Binding a charged helix and loop on a DUF1320 protein

This site posed a problem of mixed chemistry. A short helix placed hydrophobic side chains between charged ones, then ran into a largely polar loop containing a proline and a histidine. A binder had to cover the nonpolar patches while leaving the neighbouring charges with partners or access to water.

The target was a DUF1320 domain-containing protein from Alphaproteobacteria: MAYADQSAMEKRFKDLELIELTNQDDPHAATVNAAELQVALDDASAEIDAMLGSRYPVPLNPAPAVIERLCCDIARYLLFSGKAPEEVQKRYDDAHKLLKRMATGDVALGSEVVANNTGPTFQAHPLAFNEKELFS

The starting design was an 88-residue minibinder: MRQLFSFPLRDLDGLLDQLVRMAERYAREEGYKEIIIEEAEHYPERGLIMVVAKLTDKDGNEDYLRLLAQYDPDEDAFVGNARLFTNR

Folding the sequences together gives this model.
């Protein structure tokens, strides 16, 4: 089960972008190719599980809302067949950085997620995250 | 090849014609010898407009140009792009 579905992607990204990304070889497609999208979502979820599995029981259930967002950002990146635009690449890189910090315990996943061996909780802000740096 | 464009909602009846004319202009400017509009459709339940043009160059190669636009309520306009599909 992926951490996000087609509805989550459609709330976050423009429908025409998803149509284009999931139908890159078919100029006549006018709808999102659900099978292509699901592959990307499944692959993104597997990537999250691989990164978090050393610290948390995976798959996460329930998964915090932040995990859905990261799944969407990773899946969007994975749908590009070539070079992704800078903004897409940046979101992917930032998702990986955040997941890595969650796996090391530098950032907590929230009170509903129980880690296998919980260490001290760290704040995301100590690295001076800001919207400009994450999305430039 | 992607082009970003935007059309205000109040001109919806002419929007499809504008996309067709954009495709025709592209074909002329890029030196194609022939353009055939294969699809020009409006999907009102989704706010989506699609034009697909088959472009034939001087050597007989066939490319497809797709213009795809969708209503964006945040911009109160149709926003979209054009993409060229080629096998070269």
């Amino acid at each position: 089960m992926a951490y996000a579905d087609q509805s989550a992607m459609e709330k976050r990204f423009k429908d025409l972008e998803l149509i284009e990304l999931t139908n890159q070889d078919d100029p006549h497609a006018a709808t999102v190719n659900a099978a292509e999208l699901q592959v990307a979502l499944d692959d993104a979820s597997a990537e999250i599980d691989a990164m978090l599995g050393s610290r948390y029981p995976v798959p996460l259930n329930p998964a915090p809302a932040v995990i859905e967002r990261l799944c969407c950002d990773i899946a969007r990146y994975l749908l590009f067949s070539g070079k992704a635009p800078e903004e897409v690449q940046k979101r992917y890189d930032d998702a990986h950085k955040l997941l890595k910090r969650m796996a090391t315990g530098d950032v907590a996943l929230g009170s509903e997620v129980v880690a296998n061996n919980t260490g001290p909780t760290f704040q995301a802000h100590p690295l001076a995250f800001n919207e400009k740096e994450l999305f430039s | 090849m992607r082009q970003l464009f935007s059309f205000p909602l109040r001109d919806l009846d002419g929007l499809l014609d504008q996309l067709v004319r954009m495709a025709e202009r592209y074909a002329r400017e890029e030196g194609y010898k022939e353009i055939i509009i294969e699809e020009a459709e409006h999907y009102p339940e989704r706010g989506l407009i699609m034009v697909v043009a088959k472009l034939t160059d001087k050597d007989g190669n066939e490319d497809y140009l797709r213009l795809l636009a969708q209503y964006d309520p945040d911009e109160d306009a149709f926003v979209g792009n054009a993409r060229l599909f080629t096998n070269r």

The site ran from target Lys14 to Thr31, with Asp15, Leu16, Ile19 and Glu20 in the helix, and the binder faced it mainly with its beta strands. Structures and outcomes were computed rather than measured, and each effect came from comparing modelled interfaces. Every candidate was built on and judged against the reference, the best design up to that point, which was initially the starting design.

Changing glutamine 70 to glutamate, on the binder's fourth strand, left predicted binding about the same. Gln70 had hydrogen-bonded to target Asp15 and the backbone of Leu16. Glu70 bonded to the backbone of both and lay against Lys14, but brought a negative charge close to Asp15. Gain and repulsion may have cancelled, and the substitution was not kept.

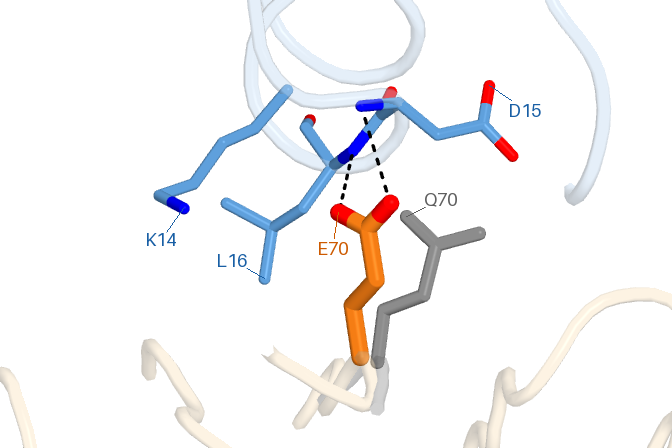
Glutamine 70 to glutamate, with the old side chain in gray, the new one in orange and target Lys14, Asp15 and Leu16 in blue. In every panel, a dashed line is a polar contact in that particular model; only those that persist from model to model count as bonds in the text.

A candidate combining glutamate 38 to alanine with methionine 50 to arginine was less likely to bind, by the model. Glu38, on the second strand, had only grazed target His28, while Met50, on the third, had rested on His28 and Ala30. The model could not place this candidate reliably. Burying arginine's charge might have been costly, but the two effects could not be separated.

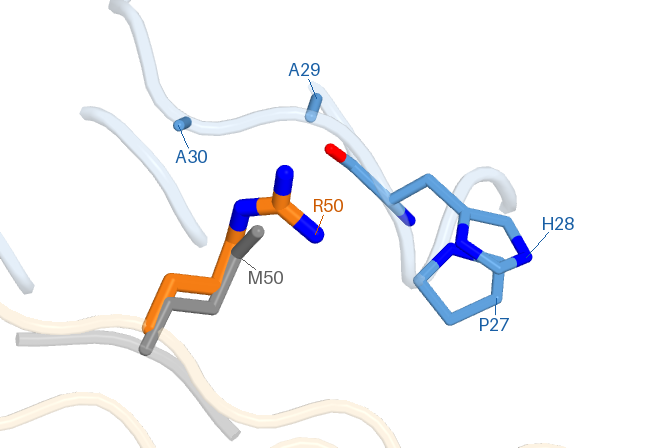
Methionine 50 to arginine, laid onto the earlier design's pose, near target Pro27, His28, Ala29 and Ala30.

Glutamate 39 to aspartate together with leucine 68 to glutamate was predicted to impair binding. Glu39, on the second strand, had hydrogen-bonded to target His28, and Leu68, on the fourth, had covered Leu16 and Ile19. No dependable pose emerged. A carboxylate would be a poor partner for those hydrophobic residues, although this pair alone could not establish the cause.

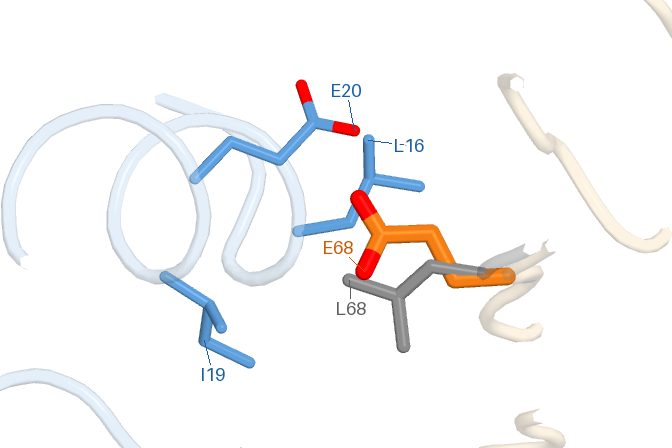
Leucine 68 to glutamate, laid onto the earlier design's pose, near target Leu16, Ile19 and Glu20.

Arginine 2 to alanine, on the first strand, made little difference to predicted binding. It removed a salt bridge to target Glu20 and put no lasting contact in its place. Binder Arg66 and Asn81 had also engaged Glu20, perhaps making this bridge redundant. The reference stood.

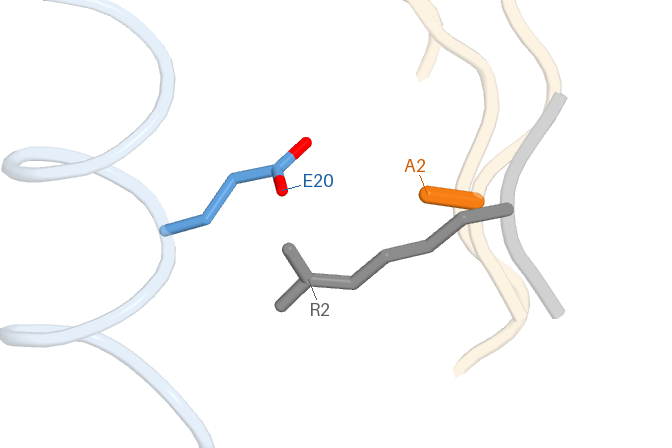
Arginine 2 to alanine, shown with target Glu20.

On its own, glutamate 39 to aspartate was about as likely to bind as the reference, by the model, and was not adopted. The shorter acid lost the hydrogen bond to target His28 and hardly reached the ring. That tolerance pointed to binder Glu68 as the likelier liability in the earlier pair.

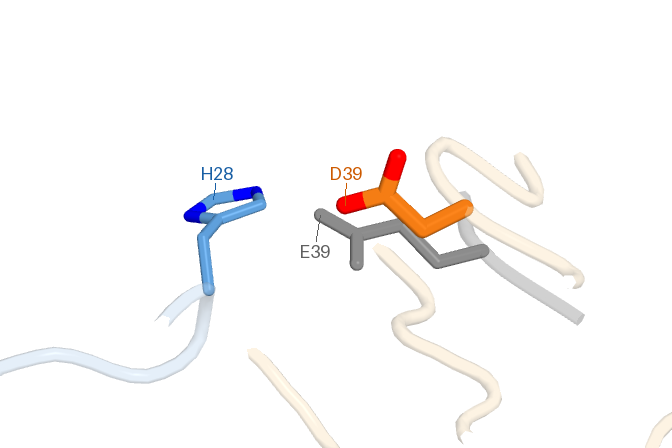
Glutamate 39 to aspartate, shown with target His28.

With glutamate 38 to tyrosine and methionine 50 to valine, the candidate was far less likely to bind, by the model. No trustworthy placement remained to compare with Met50's packing against target His28 and Ala30. Short, branched valine might have left a gap, or tyrosine might have crowded His28; neither substitution was tested alone.

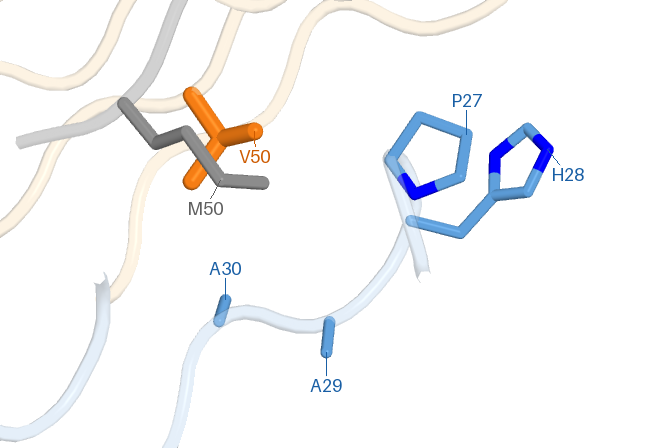
Methionine 50 to valine, near target Pro27, His28, Ala29 and Ala30.

Glutamine 70 to tyrosine was predicted to impair binding severely. The hydrogen bonds to target Asp15 and Leu16 gave way to an uncertain pose. Since glutamate had been tolerated, the position probably suited a slim polar side chain better than a bulky ring.

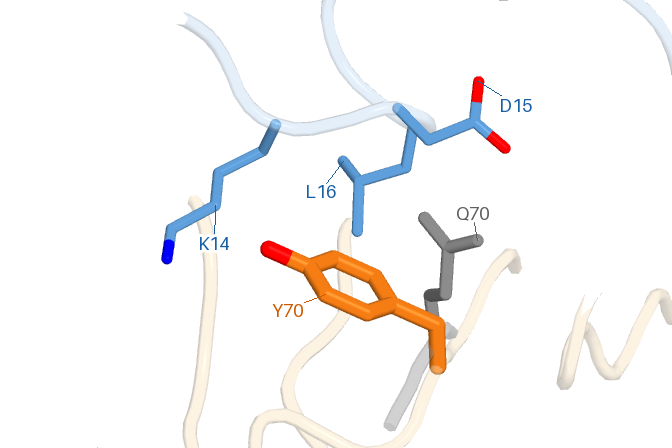
Glutamine 70 to tyrosine, laid onto the earlier design's pose, near target Lys14, Asp15 and Leu16.

Predicted binding was essentially unchanged by glutamate 39 to serine. Ser39 kept neither the hydrogen bond nor the packing with target His28. As with aspartate, this suggested that the contact contributed little, and the reference retained Glu39.

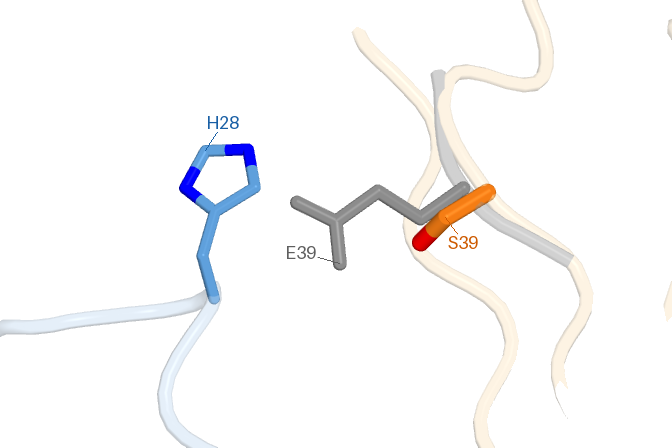
Glutamate 39 to serine, shown with target His28.

Arginine 66 to phenylalanine, on the fourth strand, made binding much less likely, by the model. Arg66 had formed a salt bridge with target Glu20 and leaned on Pro27, whereas the candidate had no reliable pose. A rigid ring unable to make conventional hydrogen bonds may have fitted badly in these polar surroundings.

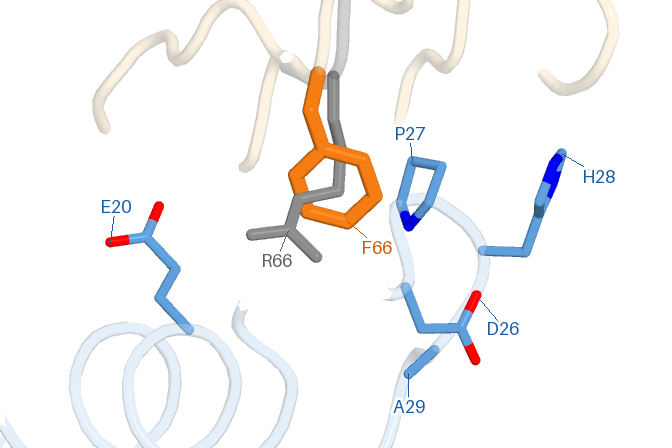
Arginine 66 to phenylalanine, laid onto the earlier design's pose, near target Glu20, Asp26, Pro27, His28 and Ala29.

Tyrosine 43 to tryptophan, on the second strand, was predicted to improve binding. Both rings lay against target Ala30, so no new partner explained the gain. The broader indole may have covered the alanine more fully. This candidate became the reference.

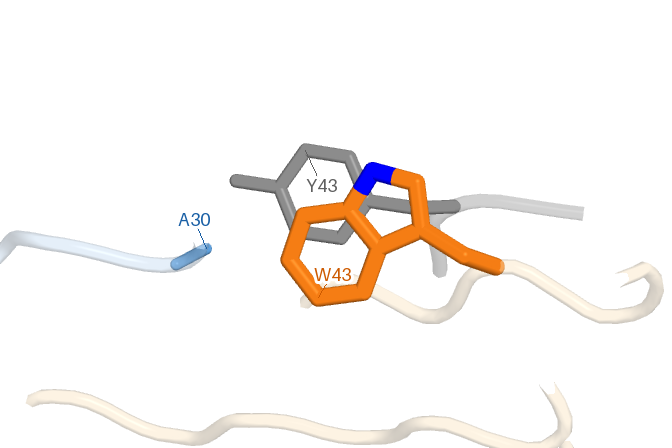
Tyrosine 43 to tryptophan, shown with target Ala30.

Arginine 83 to serine, on the fifth strand, neither raised nor lowered the predicted likelihood of binding appreciably. Arg83 had touched target Gln24 and hydrogen-bonded to its backbone, while serine made no persistent contact. The pose shifted, with binder Arg66 losing its bridge to target Glu20 and binder Asn81 settling against that residue. The shift complicated interpretation, and Arg83 stayed.

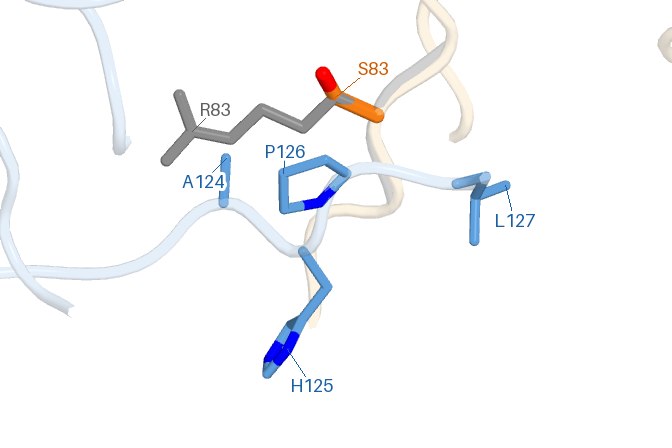
Arginine 83 to serine, with the old binder laid onto the new pose, shown with target Ala124, His125, Pro126 and Leu127.

Pairing valine 52 to glutamine with arginine 66 to lysine was predicted to impair binding. On the third strand, Gln52 gained a hydrogen bond to target His28 but lost valine's contact with Pro27. Lys66 still touched Pro27 and traded the Glu20 bridge for a bond to the backbone of Ala29. Binder Leu48 and Leu68 also gained packing with target Ile19. These mixed changes did not clearly explain the decline or assign it to either substitution.

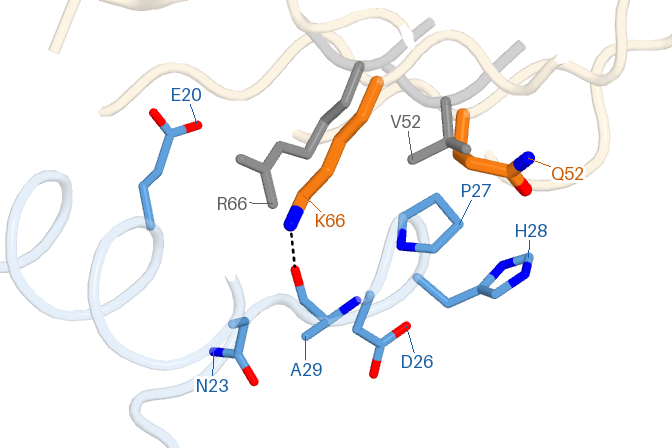
Valine 52 to glutamine and arginine 66 to lysine, near target Glu20, Asn23, Asp26, Pro27, His28 and Ala29.

The candidate carrying arginine 46 to asparagine was less likely to bind, by the model. From a binder loop, Arg46 had made a salt bridge to target Asp15 and a hydrogen bond to the backbone of Ala30. Asparagine held neither, presumably lacking the reach and charge to link helix and loop.

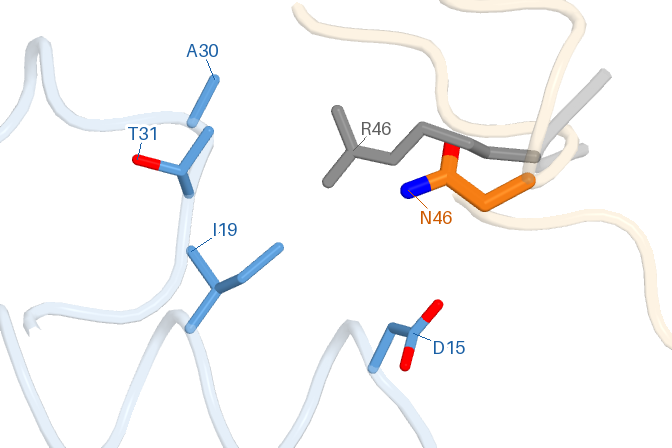
Arginine 46 to asparagine, near target Asp15, Ile19, Ala30 and Thr31.

The model predicted improved binding for leucine 68 to methionine. In the reference, Leu68 had touched only target Leu16, whereas Met68 also reached Ile19, although binder Val52 lost its contacts with target Pro27 and His28. Methionine may have fitted the helix's hydrophobic face better. It joined Trp43 in the reference.

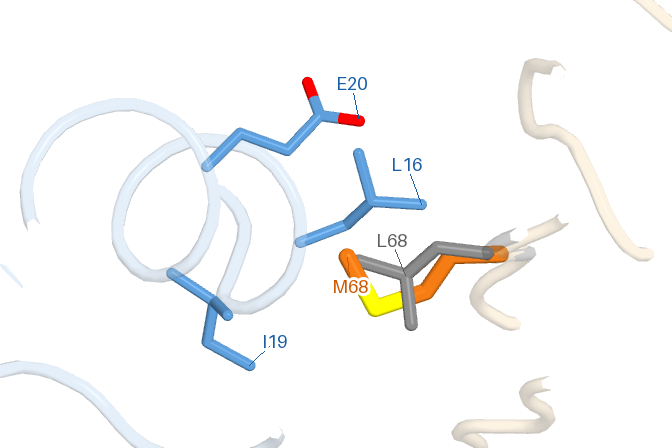
Leucine 68 to methionine, near target Leu16, Ile19 and Glu20.

Methionine 68 to isoleucine left the candidate about equally likely to bind, by the model. Ile68 kept target Leu16 but lost Ile19, while binder Arg66 regained contact with target Pro27. Reaching Ile19 was therefore apparently not essential, and the contacts did not explain why leucine had fared less well. Met68 was retained.

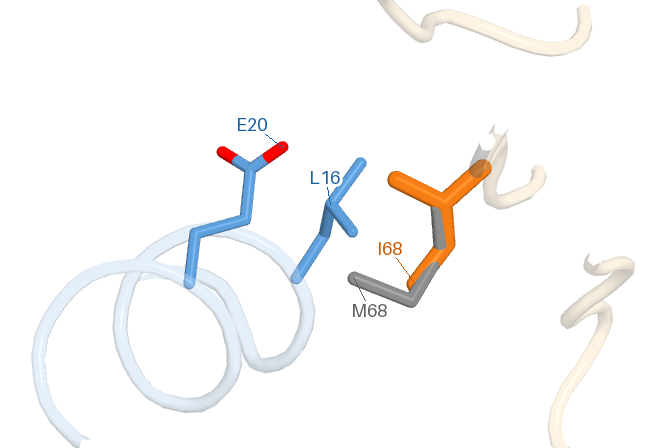
Methionine 68 to isoleucine, with the old binder laid onto the new pose, near target Leu16 and Glu20.

Aspartate 11 to asparagine, combined with glutamine 70 to glutamate, was predicted to improve binding. Binder position 11, in a loop, made no stable target contact either way. Glu70 preserved the backbone bonds to target Asp15 and Leu16 and added packing with Lys14 and Leu16, despite the like charge of Asp15. Glu70 alone had been neutral on the starting design, so the gain could have reflected Asn11, the intervening substitutions or a combination. Both were carried forward.

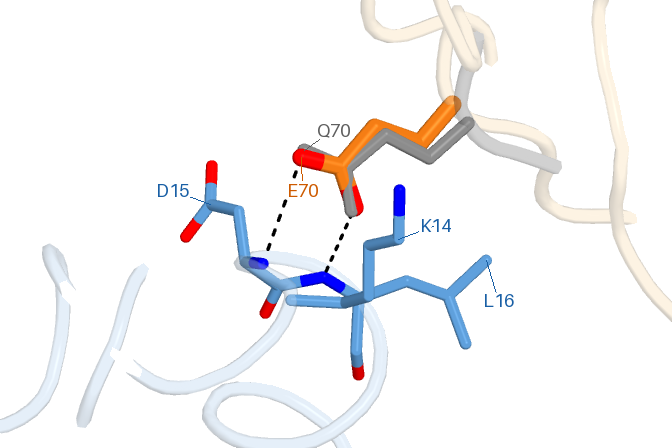
Glutamine 70 to glutamate, near target Lys14, Asp15 and Leu16.

Arginine 66 to glutamine made the candidate more likely to bind, by the model. Gln66 exchanged the salt bridge with target Glu20 for a hydrogen bond to the backbone of Pro27. Binder Met1, Val52 and Asn81 gained packing with target Gln24, His28 and Glu20, respectively, while binder Arg2 lost its Glu20 bridge and two backbone bonds disappeared elsewhere. A smaller polar side chain may have let the surfaces settle together. The penalty for phenylalanine thus seemed unlikely to stem from lost charge alone. This candidate became the reference.

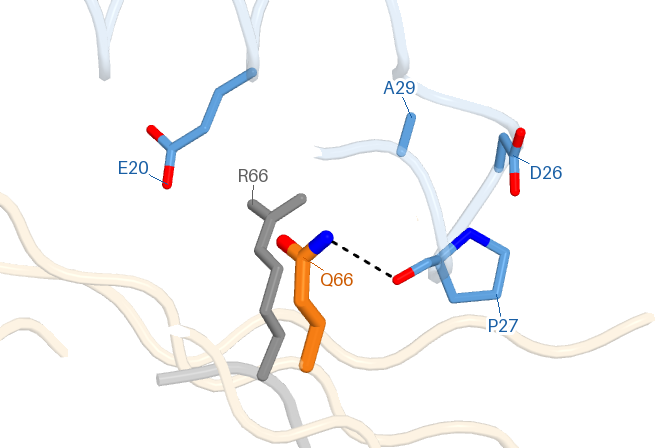
Arginine 66 to glutamine, near target Glu20, Asp26, Pro27 and Ala29.

That candidate was the best overall, carrying Asn11, Trp43, Gln66, Met68 and Glu70. It had a confidently modelled interface and was predicted to be far more likely to bind than the starting design.

Its sequence was: MRQLFSFPLRNLDGLLDQLVRMAERYAREEGYKEIIIEEAEHWPERGLIMVVAKLTDKDGNEDYLQLMAEYDPDEDAFVGNARLFTNR

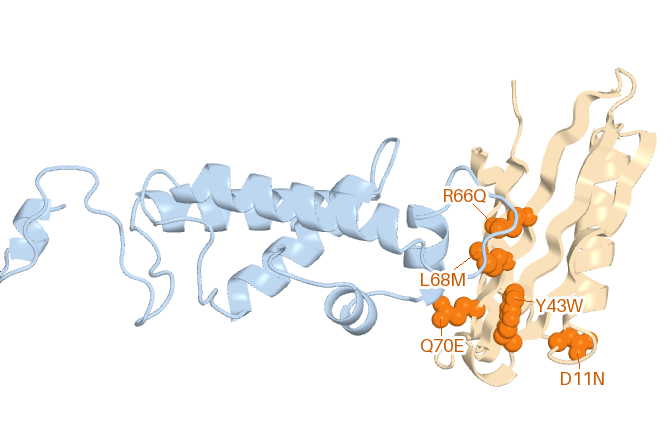
The final complex, with the target in pale blue, the binder in pale orange and side chains that differ from the start as orange spheres.

On the target's helix, the predictions favored methionine or isoleucine at binder position 68 against Leu16, and glutamine or glutamate at binder position 70 bonding to the backbone. They also favored binder Arg46 linking target Asp15 to Ala30. On the target's loop, they favored tryptophan at binder position 43 over Ala30 and glutamine at binder position 66 beside Pro27. Binder Met50, Val52, Tyr64 and Phe85 supplied further cover for that loop, and binder Asp72 paired with target Lys14, though none was tested alone.

The side chains of binder Arg2, Glu39 and Arg83 appeared individually dispensable, and a salt bridge to target Glu20 was not required. The predictions argued against aromatic rings at binder positions 66 and 70 and a short neutral residue at 46. Less certainly, because the evidence came from paired substitutions, they also argued against an acid at 68 and against replacing Met50 with arginine or valine.